# Design review of a minibinder against a DUF3973 protein

The target is a DUF3973 domain-containing protein from Bacillota.

Target sequence: MKIICRKCNVEISKQVKELDDLSLLNENDGKDYIPEGFFIVDKDEENIGTKGNIIINLKDLINSNYHPDESRLNGCCGNDGLDGLNRVCVNNHEIGTENSDCWMPHFIALEPHLVKLVNN

Starting binder sequence: PVFQQLTKNMQKFLKFKLRKVKEKLDNGMSEEEAIKELDDNVDFFAKKLVKAGKGFFDDPSGEEKIEKLKKEMRKLLLQ

In silico complex, binder last:
Amino acid sequence: MKIICRKCNVEISKQVKELDDLSLLNENDGKDYIPEGFFIVDKDEENIGTKGNIIINLKDLINSNYHPDESRLNGCCGNDGLDGLNRVCVNNHEIGTENSDCWMPHFIALEPHLVKLVNN
Amino acid sequence: PVFQQLTKNMQKFLKFKLRKVKEKLDNGMSEEEAIKELDDNVDFFAKKLVKAGKGFFDDPSGEEKIEKLKKEMRKLLLQ
Repeated sequence: MKIICRKCNVEISKQVKELDDLSLLNENDGKDYIPEGFFIVDKDEENIGTKGNIIINLKDLINSNYHPDESRLNGCCGNDGLDGLNRVCVNNHEIGTENSDCWMPHFIALEPHLVKLVNN
Repeated sequence: PVFQQLTKNMQKFLKFKLRKVKEKLDNGMSEEEAIKELDDNVDFFAKKLVKAGKGFFDDPSGEEKIEKLKKEMRKLLLQ
């Protein structure tokens, strides 16, 4: 599957498939939360993001830039994701939040009303 | 409550750290050690917000807000 920007249909992910074995998630600080090539749909308090968000690996995000509003780009050795959406597609449409600081697990949380999963 | 005044993302992050400490408590960590680890997580979180200039804990009432947040998180840990 691929993930696309709902507004312009640009692909914003590499090829991904739903992770079936949730024991493969890594909740250690500074580590990838989810392995490359996979996604999950955040269900609730059992996951790290917000219910309904599509979670992918940092390395699976493509055709994306940091948000032009620099006040969203705070962090120590990465982006902490605490100031709202910090990622846009290459056409400057908001898509989600990069969480890449060293004191948290690393992941991209994509907003389900801004992106969609498509079969390729 | 200070917890509810935080953004949604900040709340989710603190809930995640609380769950990690609660797992350690359930697996044999002492209550005193778990409270200390949770307090340390709150202190680290507040320090990161101050360093980033986010304003929530860097005003004159910031230390009081931090202590209130610690008390709120301890109640959640022990319930």

All structures here are computed, and the effect of each change is inferred from those predictions rather than measured.

1. The first mutant changes binder lysine 20 to asparagine and phenylalanine 45 to methionine; predicted binding drops. In the starting design, Lys20 forms a salt bridge with target Glu27, while Phe45 only grazes target Leu82. The mutant cannot be placed reliably on the target. Losing the charge pair is a plausible cause, but the two changes cannot be separated.

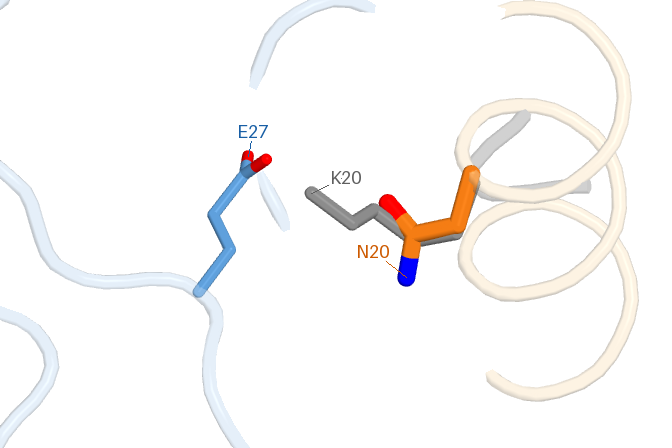
Lysine 20 to asparagine near target Glu27, overlaid on the earlier pose, with the old side chain gray, the new one orange and the target blue. In every panel, a dashed line is a polar contact in that particular model; a bond that most other predictions lack is treated as absent in the text.

2. Judged against the running best, changing binder phenylalanine 16 to arginine gives a looser predicted hold. Phe16 rests against target Glu27, Ile48 and Pro105, whereas the mutant has no dependable pose. This partly nonpolar patch probably suits a ring better than a charged group, despite the nearby glutamate.

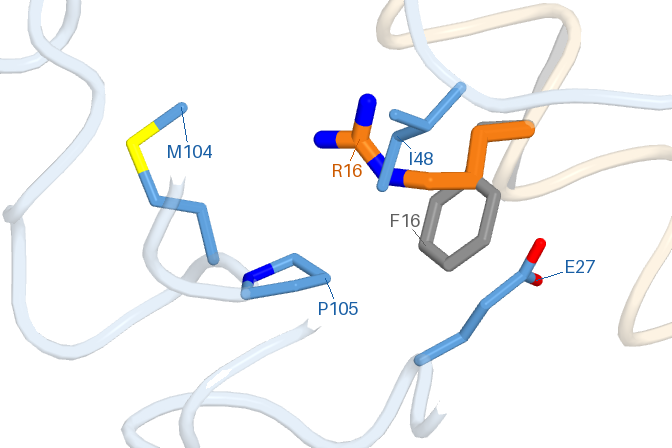
Phenylalanine 16 to arginine, with target Glu27, Ile48, Met104 and Pro105.

3. Changing lysine 8 to serine renders the binder more potent in predicted binding. Neither residue keeps a steady contact with the target, so the contacts do not explain the gain. Ser8 is carried forward in the new running best.

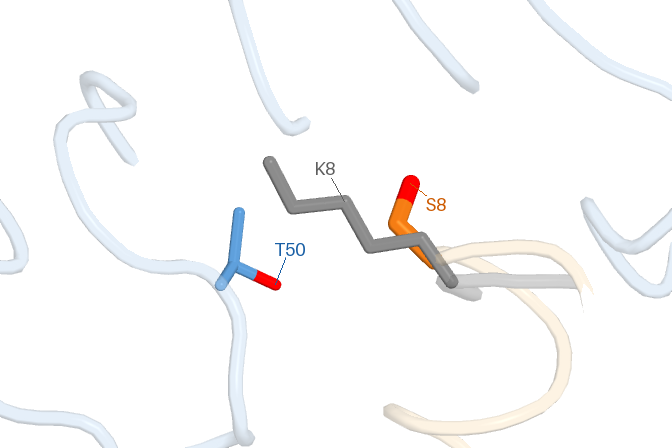
Lysine 8 to serine, with target Thr50.

4. With binder phenylalanine 44 changed to leucine, the mutant is expected to bind about as well as the running best. Both side chains lean on target Trp103, suggesting that a smaller aliphatic group can supply this hydrophobic contact. The running best keeps Phe44.

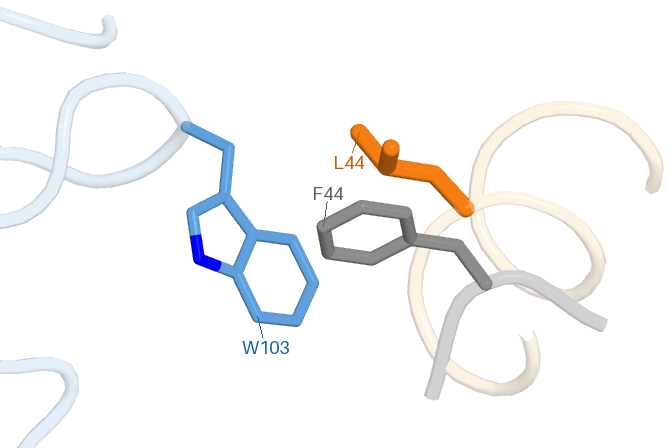
Phenylalanine 44 to leucine, with target Trp103.

5. This mutant changes binder lysine 12 to leucine and arginine 19 to lysine; modelled binding falls. Position 12 trades target Thr50 for Asp42. Arg19 pairs with target Glu27 and hydrogen-bonds to the backbone of target Glu46, but the shorter Lys19 only brushes Glu27. The binder also shifts, pulling its Phe16 off target Glu27 and Ile48 and moving its Asn9 from target Leu82 to Thr97 and Asn99. Either change could be responsible.

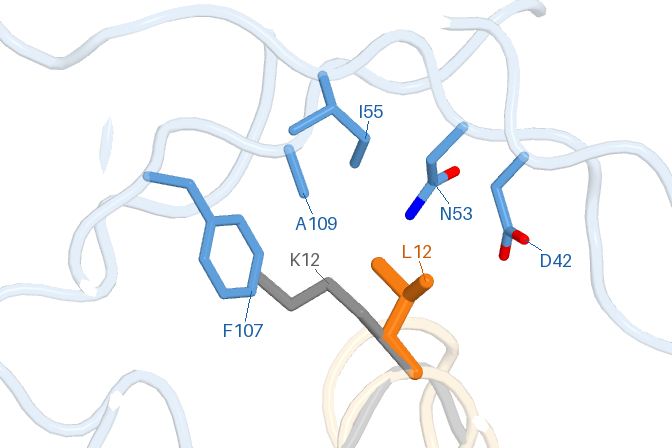
Lysine 12 to leucine, with the old binder overlaid on the new pose beside target Asp42, Asn53, Ile55, Phe107 and Ala109.

6. Compared with the running best, changing binder lysine 17 to tyrosine loosens the predicted hold. Tyrosine keeps the hydrogen bond to the backbone of target Trp103 and lies against that residue, but gives up the salt bridge to target Asp29. Binder Lys20 also loses its bridge to target Glu27, and binder Asn9 and Lys12 leave target Leu82 and Thr50. The added packing apparently cannot repay these losses.

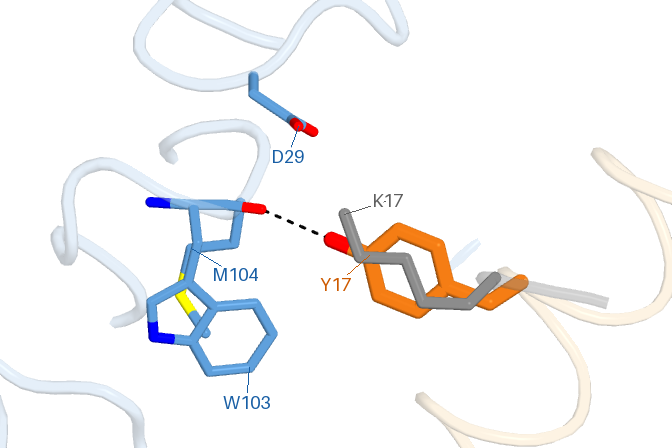
Lysine 17 to tyrosine, with target Asp29, Trp103 and Met104.

7. Changing lysine 48 to valine makes the binder less potent in modelled binding. Lys48 forms salt bridges with target Asp80 and Asp101. Valine touches target Trp103 instead, and binder Ala52 gains contact with target Asn74. A short, neutral side chain seems a poor substitute for a long, positive one beside these carboxylates.

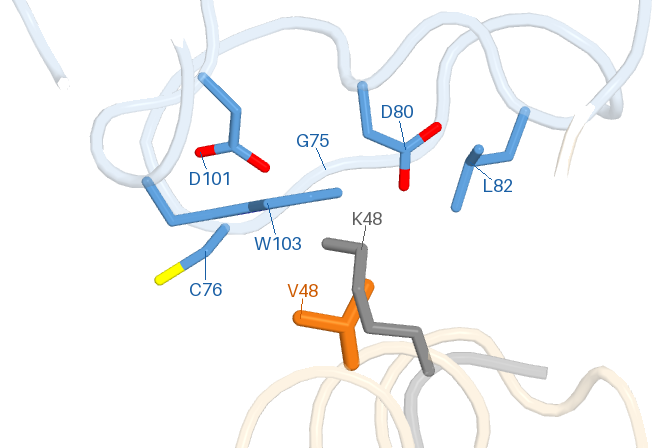
Lysine 48 to valine, with target residues including Asp80, Asp101 and Trp103.

8. With binder glutamate 67 changed to lysine, the mutant is predicted to bind less tightly than the running best. The position lies in the third helix and has no lasting target contact in either form. The contacts leave the cost of this charge reversal unexplained.

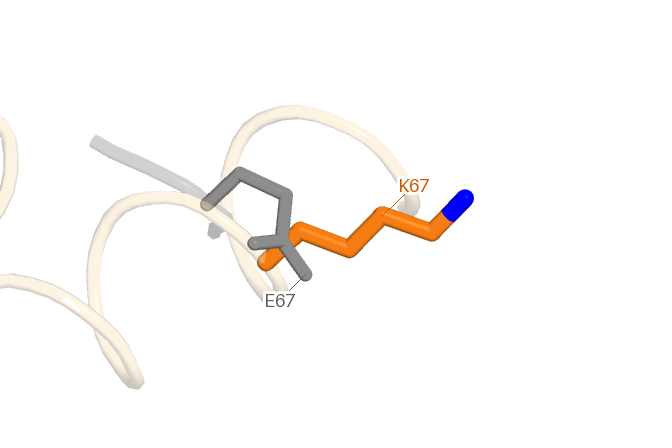
Glutamate 67 to lysine, with no target residue close enough to draw.

9. This mutant changes binder lysine 54 to tyrosine; predicted binding drops sharply. Lys54 reaches from a loop to form a salt bridge with target Asp83, and the mutant finds no reliable placement. A bulky, neutral ring cannot reproduce that charge pairing, which may help anchor the loop.

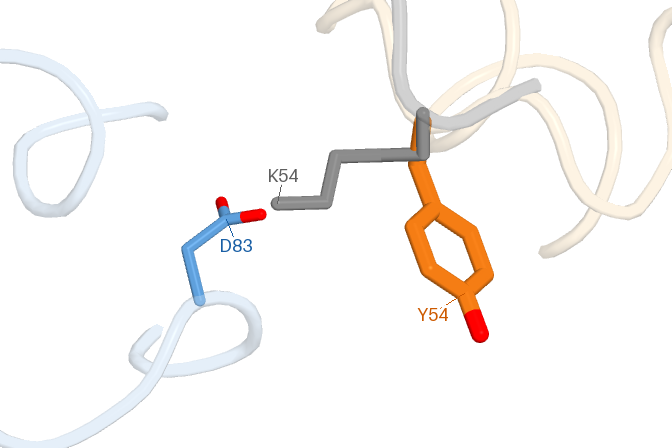
Lysine 54 to tyrosine, with target Asp83.

10. Judged against the running best, changing binder asparagine 9 to phenylalanine leaves the computed hold far looser. Asn9, in the first helix, hydrogen-bonds to the backbone of target Gly81 and sits against target Leu82. The mutant's pose is uncertain. A phenyl ring cannot make that bond and may be too large to fit so near the target loop.

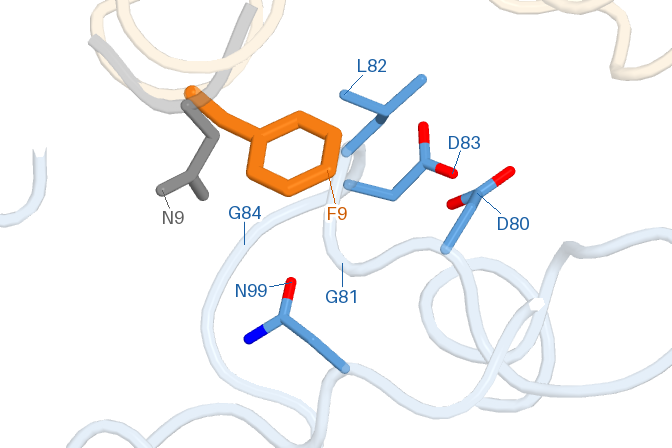
Asparagine 9 to phenylalanine, overlaid on the earlier pose beside target Asp80 through Gly84 and Asn99.

11. Changing phenylalanine 44 to isoleucine and lysine 54 to phenylalanine renders the binder far less potent in predicted binding. The original residues meet target Trp103 and Asp83, respectively, and no trustworthy pose emerges for the mutant. Since leucine is tolerated at 44 and tyrosine is costly at 54, losing Lys54 is the likelier cause, although isoleucine is not tested alone.

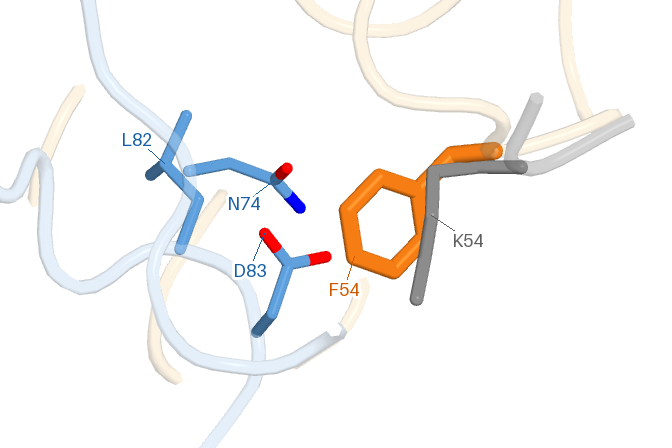
Lysine 54 to phenylalanine, overlaid on the earlier pose beside target Asn74, Leu82 and Asp83.

12. With binder phenylalanine 13 changed to glutamine, the mutant is expected to bind far more tightly than the running best. Phe13 lies against target Leu82 and Met104. Glutamine preserves those contacts, reaches target Trp103 and hydrogen-bonds to the backbone of target Asp80. Its amide probably satisfies a backbone polar group that the ring cannot, while its methylenes still provide packing. Gln13 joins Ser8 in the running best.

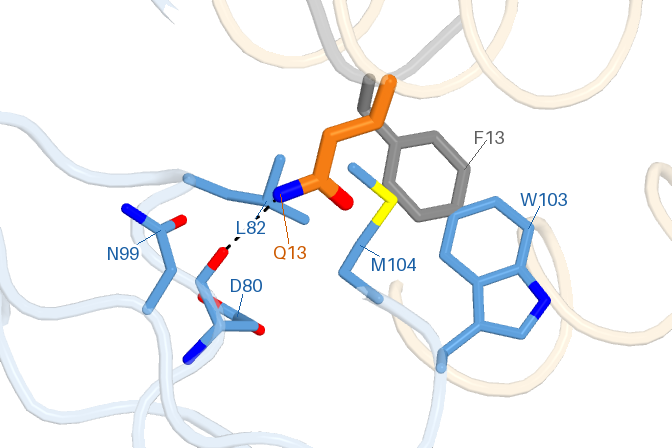
Phenylalanine 13 to glutamine, with target Asp80, Leu82, Asn99, Trp103 and Met104.

13. This mutant changes binder serine 8 to glutamate; modelled binding holds about steady. Neither residue engages the target consistently, and binder Lys12 loses a hydrogen bond to target Thr50 at little apparent cost. The earlier gain at position 8 may therefore owe more to removing lysine than to adding serine. Ser8 stays.

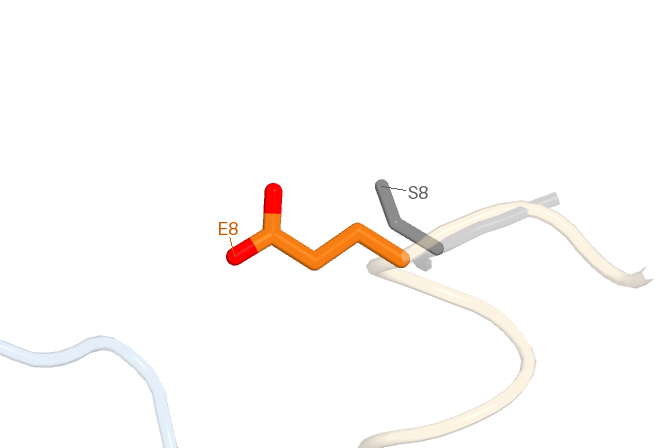
Serine 8 to glutamate, with no target residue within drawing range.

14. Relative to the running best, changing binder lysine 17 to glycine gives a much looser predicted hold. Lys17 pairs with target Asp29, rests on target Trp103 and hydrogen-bonds to that tryptophan's backbone. The mutant cannot be positioned with confidence. Glycine removes the entire side chain and may also destabilize the first helix.

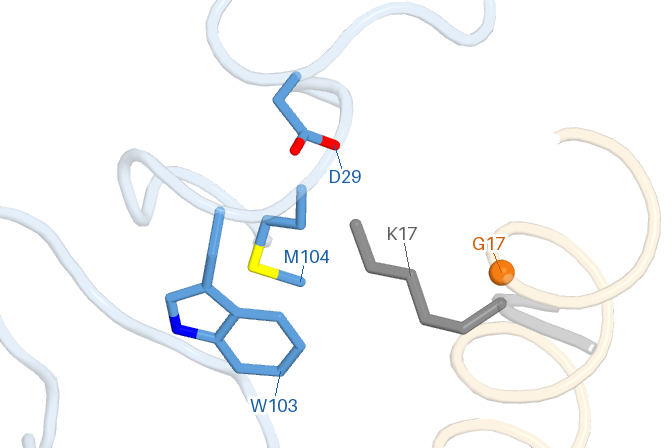
Lysine 17 to glycine, with target Asp29, Trp103 and Met104.

15. Changing phenylalanine 16 to methionine lowers the binder's predicted potency. Methionine keeps target Pro105 but exchanges target Glu27, Ile48 and Met104 for Tyr33 and Phe107. The pose shifts, and binder Asn9 and Gln13 leave target Leu82, although Asn9 gains hydrogen bonds to target Gly81 and Asn99. Together with the arginine result, this suggests that the flat ring's shape matters as well as its hydrophobicity.

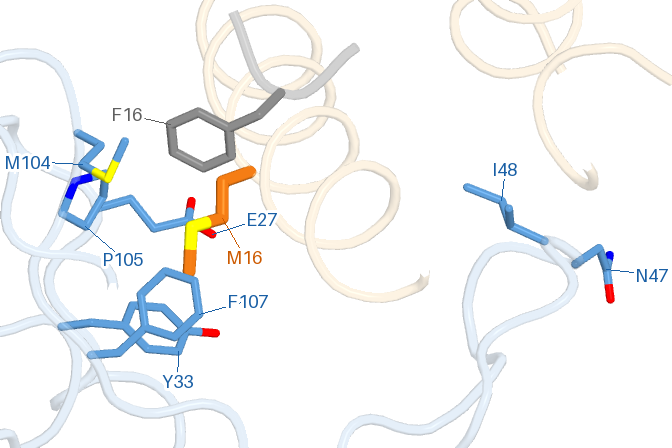
Phenylalanine 16 to methionine, with target residues including Glu27, Tyr33, Ile48, Pro105 and Phe107.

16. With binder leucine 14 changed to isoleucine and lysine 17 to arginine, the mutant is expected to bind far less tightly than the running best. Arginine retains the lysine's interactions with target Asp29 and Trp103, position 14 loses only a glancing touch on Trp103, and binder Phe45 gains contact with target Leu82. These contacts do not account for so large a loss, and neither change can be singled out.

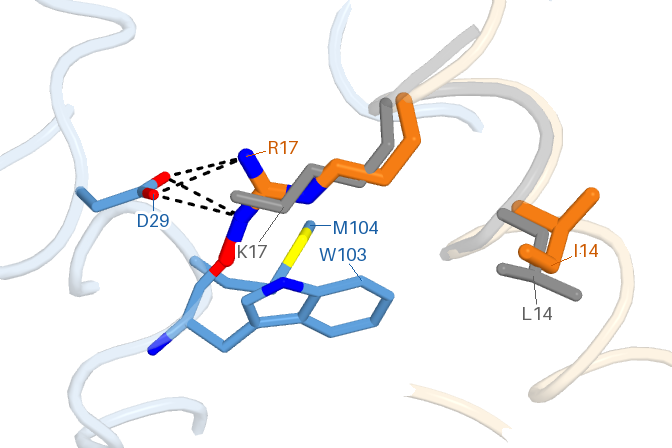
Lysine 17 to arginine and leucine 14 to isoleucine, with target Asp29, Trp103 and Met104.

17. This mutant changes binder methionine 10 to glutamate and alanine 52 to serine; predicted binding rises. Glu10 settles against target Leu82 and Ser52 against target Asn74, where their predecessors make only marginal contact. Binder Lys48 gains a salt bridge to target Asp80 and contact with target Trp103, which binder Gln13 no longer touches. A closer fit may explain the gain, though neither change is isolated. Both enter the running best.

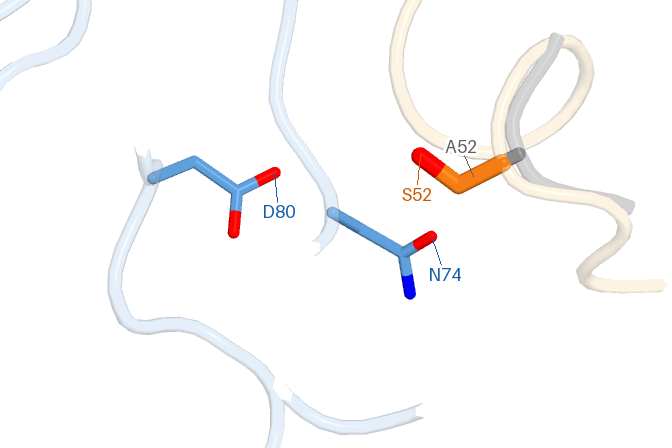
Alanine 52 to serine, with target Asn74 and Asp80.

18. Judged against the running best, changing binder asparagine 9 to phenylalanine and phenylalanine 16 to asparagine makes the modelled hold far looser. Asn9 contacts target Leu82, and Phe16 covers target Glu27, Ile48, Met104 and Pro105. The swapped pair yields no reliable pose. The loss fits the earlier single changes, which suggest that the ring suits position 16 but not position 9.

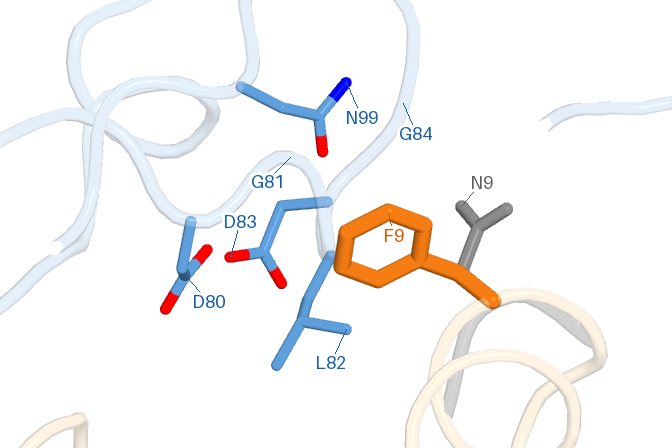
Asparagine 9 to phenylalanine, superimposed on the earlier pose near target Asp80 through Gly84 and Asn99.

The best design overall is mutant 17, which is predicted to bind far better than the start. It carries lysine 8 to serine, methionine 10 to glutamate, phenylalanine 13 to glutamine and alanine 52 to serine.

Final binder sequence: PVFQQLTSNEQKQLKFKLRKVKEKLDNGMSEEEAIKELDDNVDFFAKKLVKSGKGFFDDPSGEEKIEKLKKEMRKLLLQ

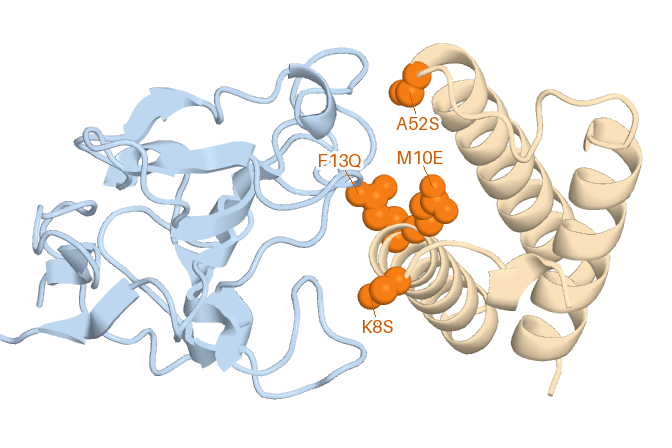
The final complex, with the target pale blue, the binder pale orange and side chains that differ from the start as orange spheres.

The predictions favor a binder whose first two helices cover the target's loop residues Leu82, Trp103, Met104 and Pro105, flanked by positive side chains that meet the target's acids. On the binder's first helix, they favor a small polar residue such as asparagine at 9, phenylalanine at 16, and glutamine at 13 to combine packing with a backbone hydrogen bond. On the second helix, phenylalanine or leucine serves at 44 against target Trp103. Binder Glu10 and Ser52 are favored as a pair, and serine or glutamate is preferred to lysine at 8.

The best-supported charge pairs are binder Lys17 with target Asp29, Lys48 with target Asp80, and Lys54 with target Asp83. Binder Arg19 and Lys20 also appear worth keeping beside target Glu27, though that evidence comes from paired changes. The predictions disfavor neutralizing these lysines, placing aromatic rings at 9, 13, 17 or 54, and replacing Phe16. They also disfavor lysine at 67 and the combination of Ile14 with Arg17, whose costs the contacts do not reveal.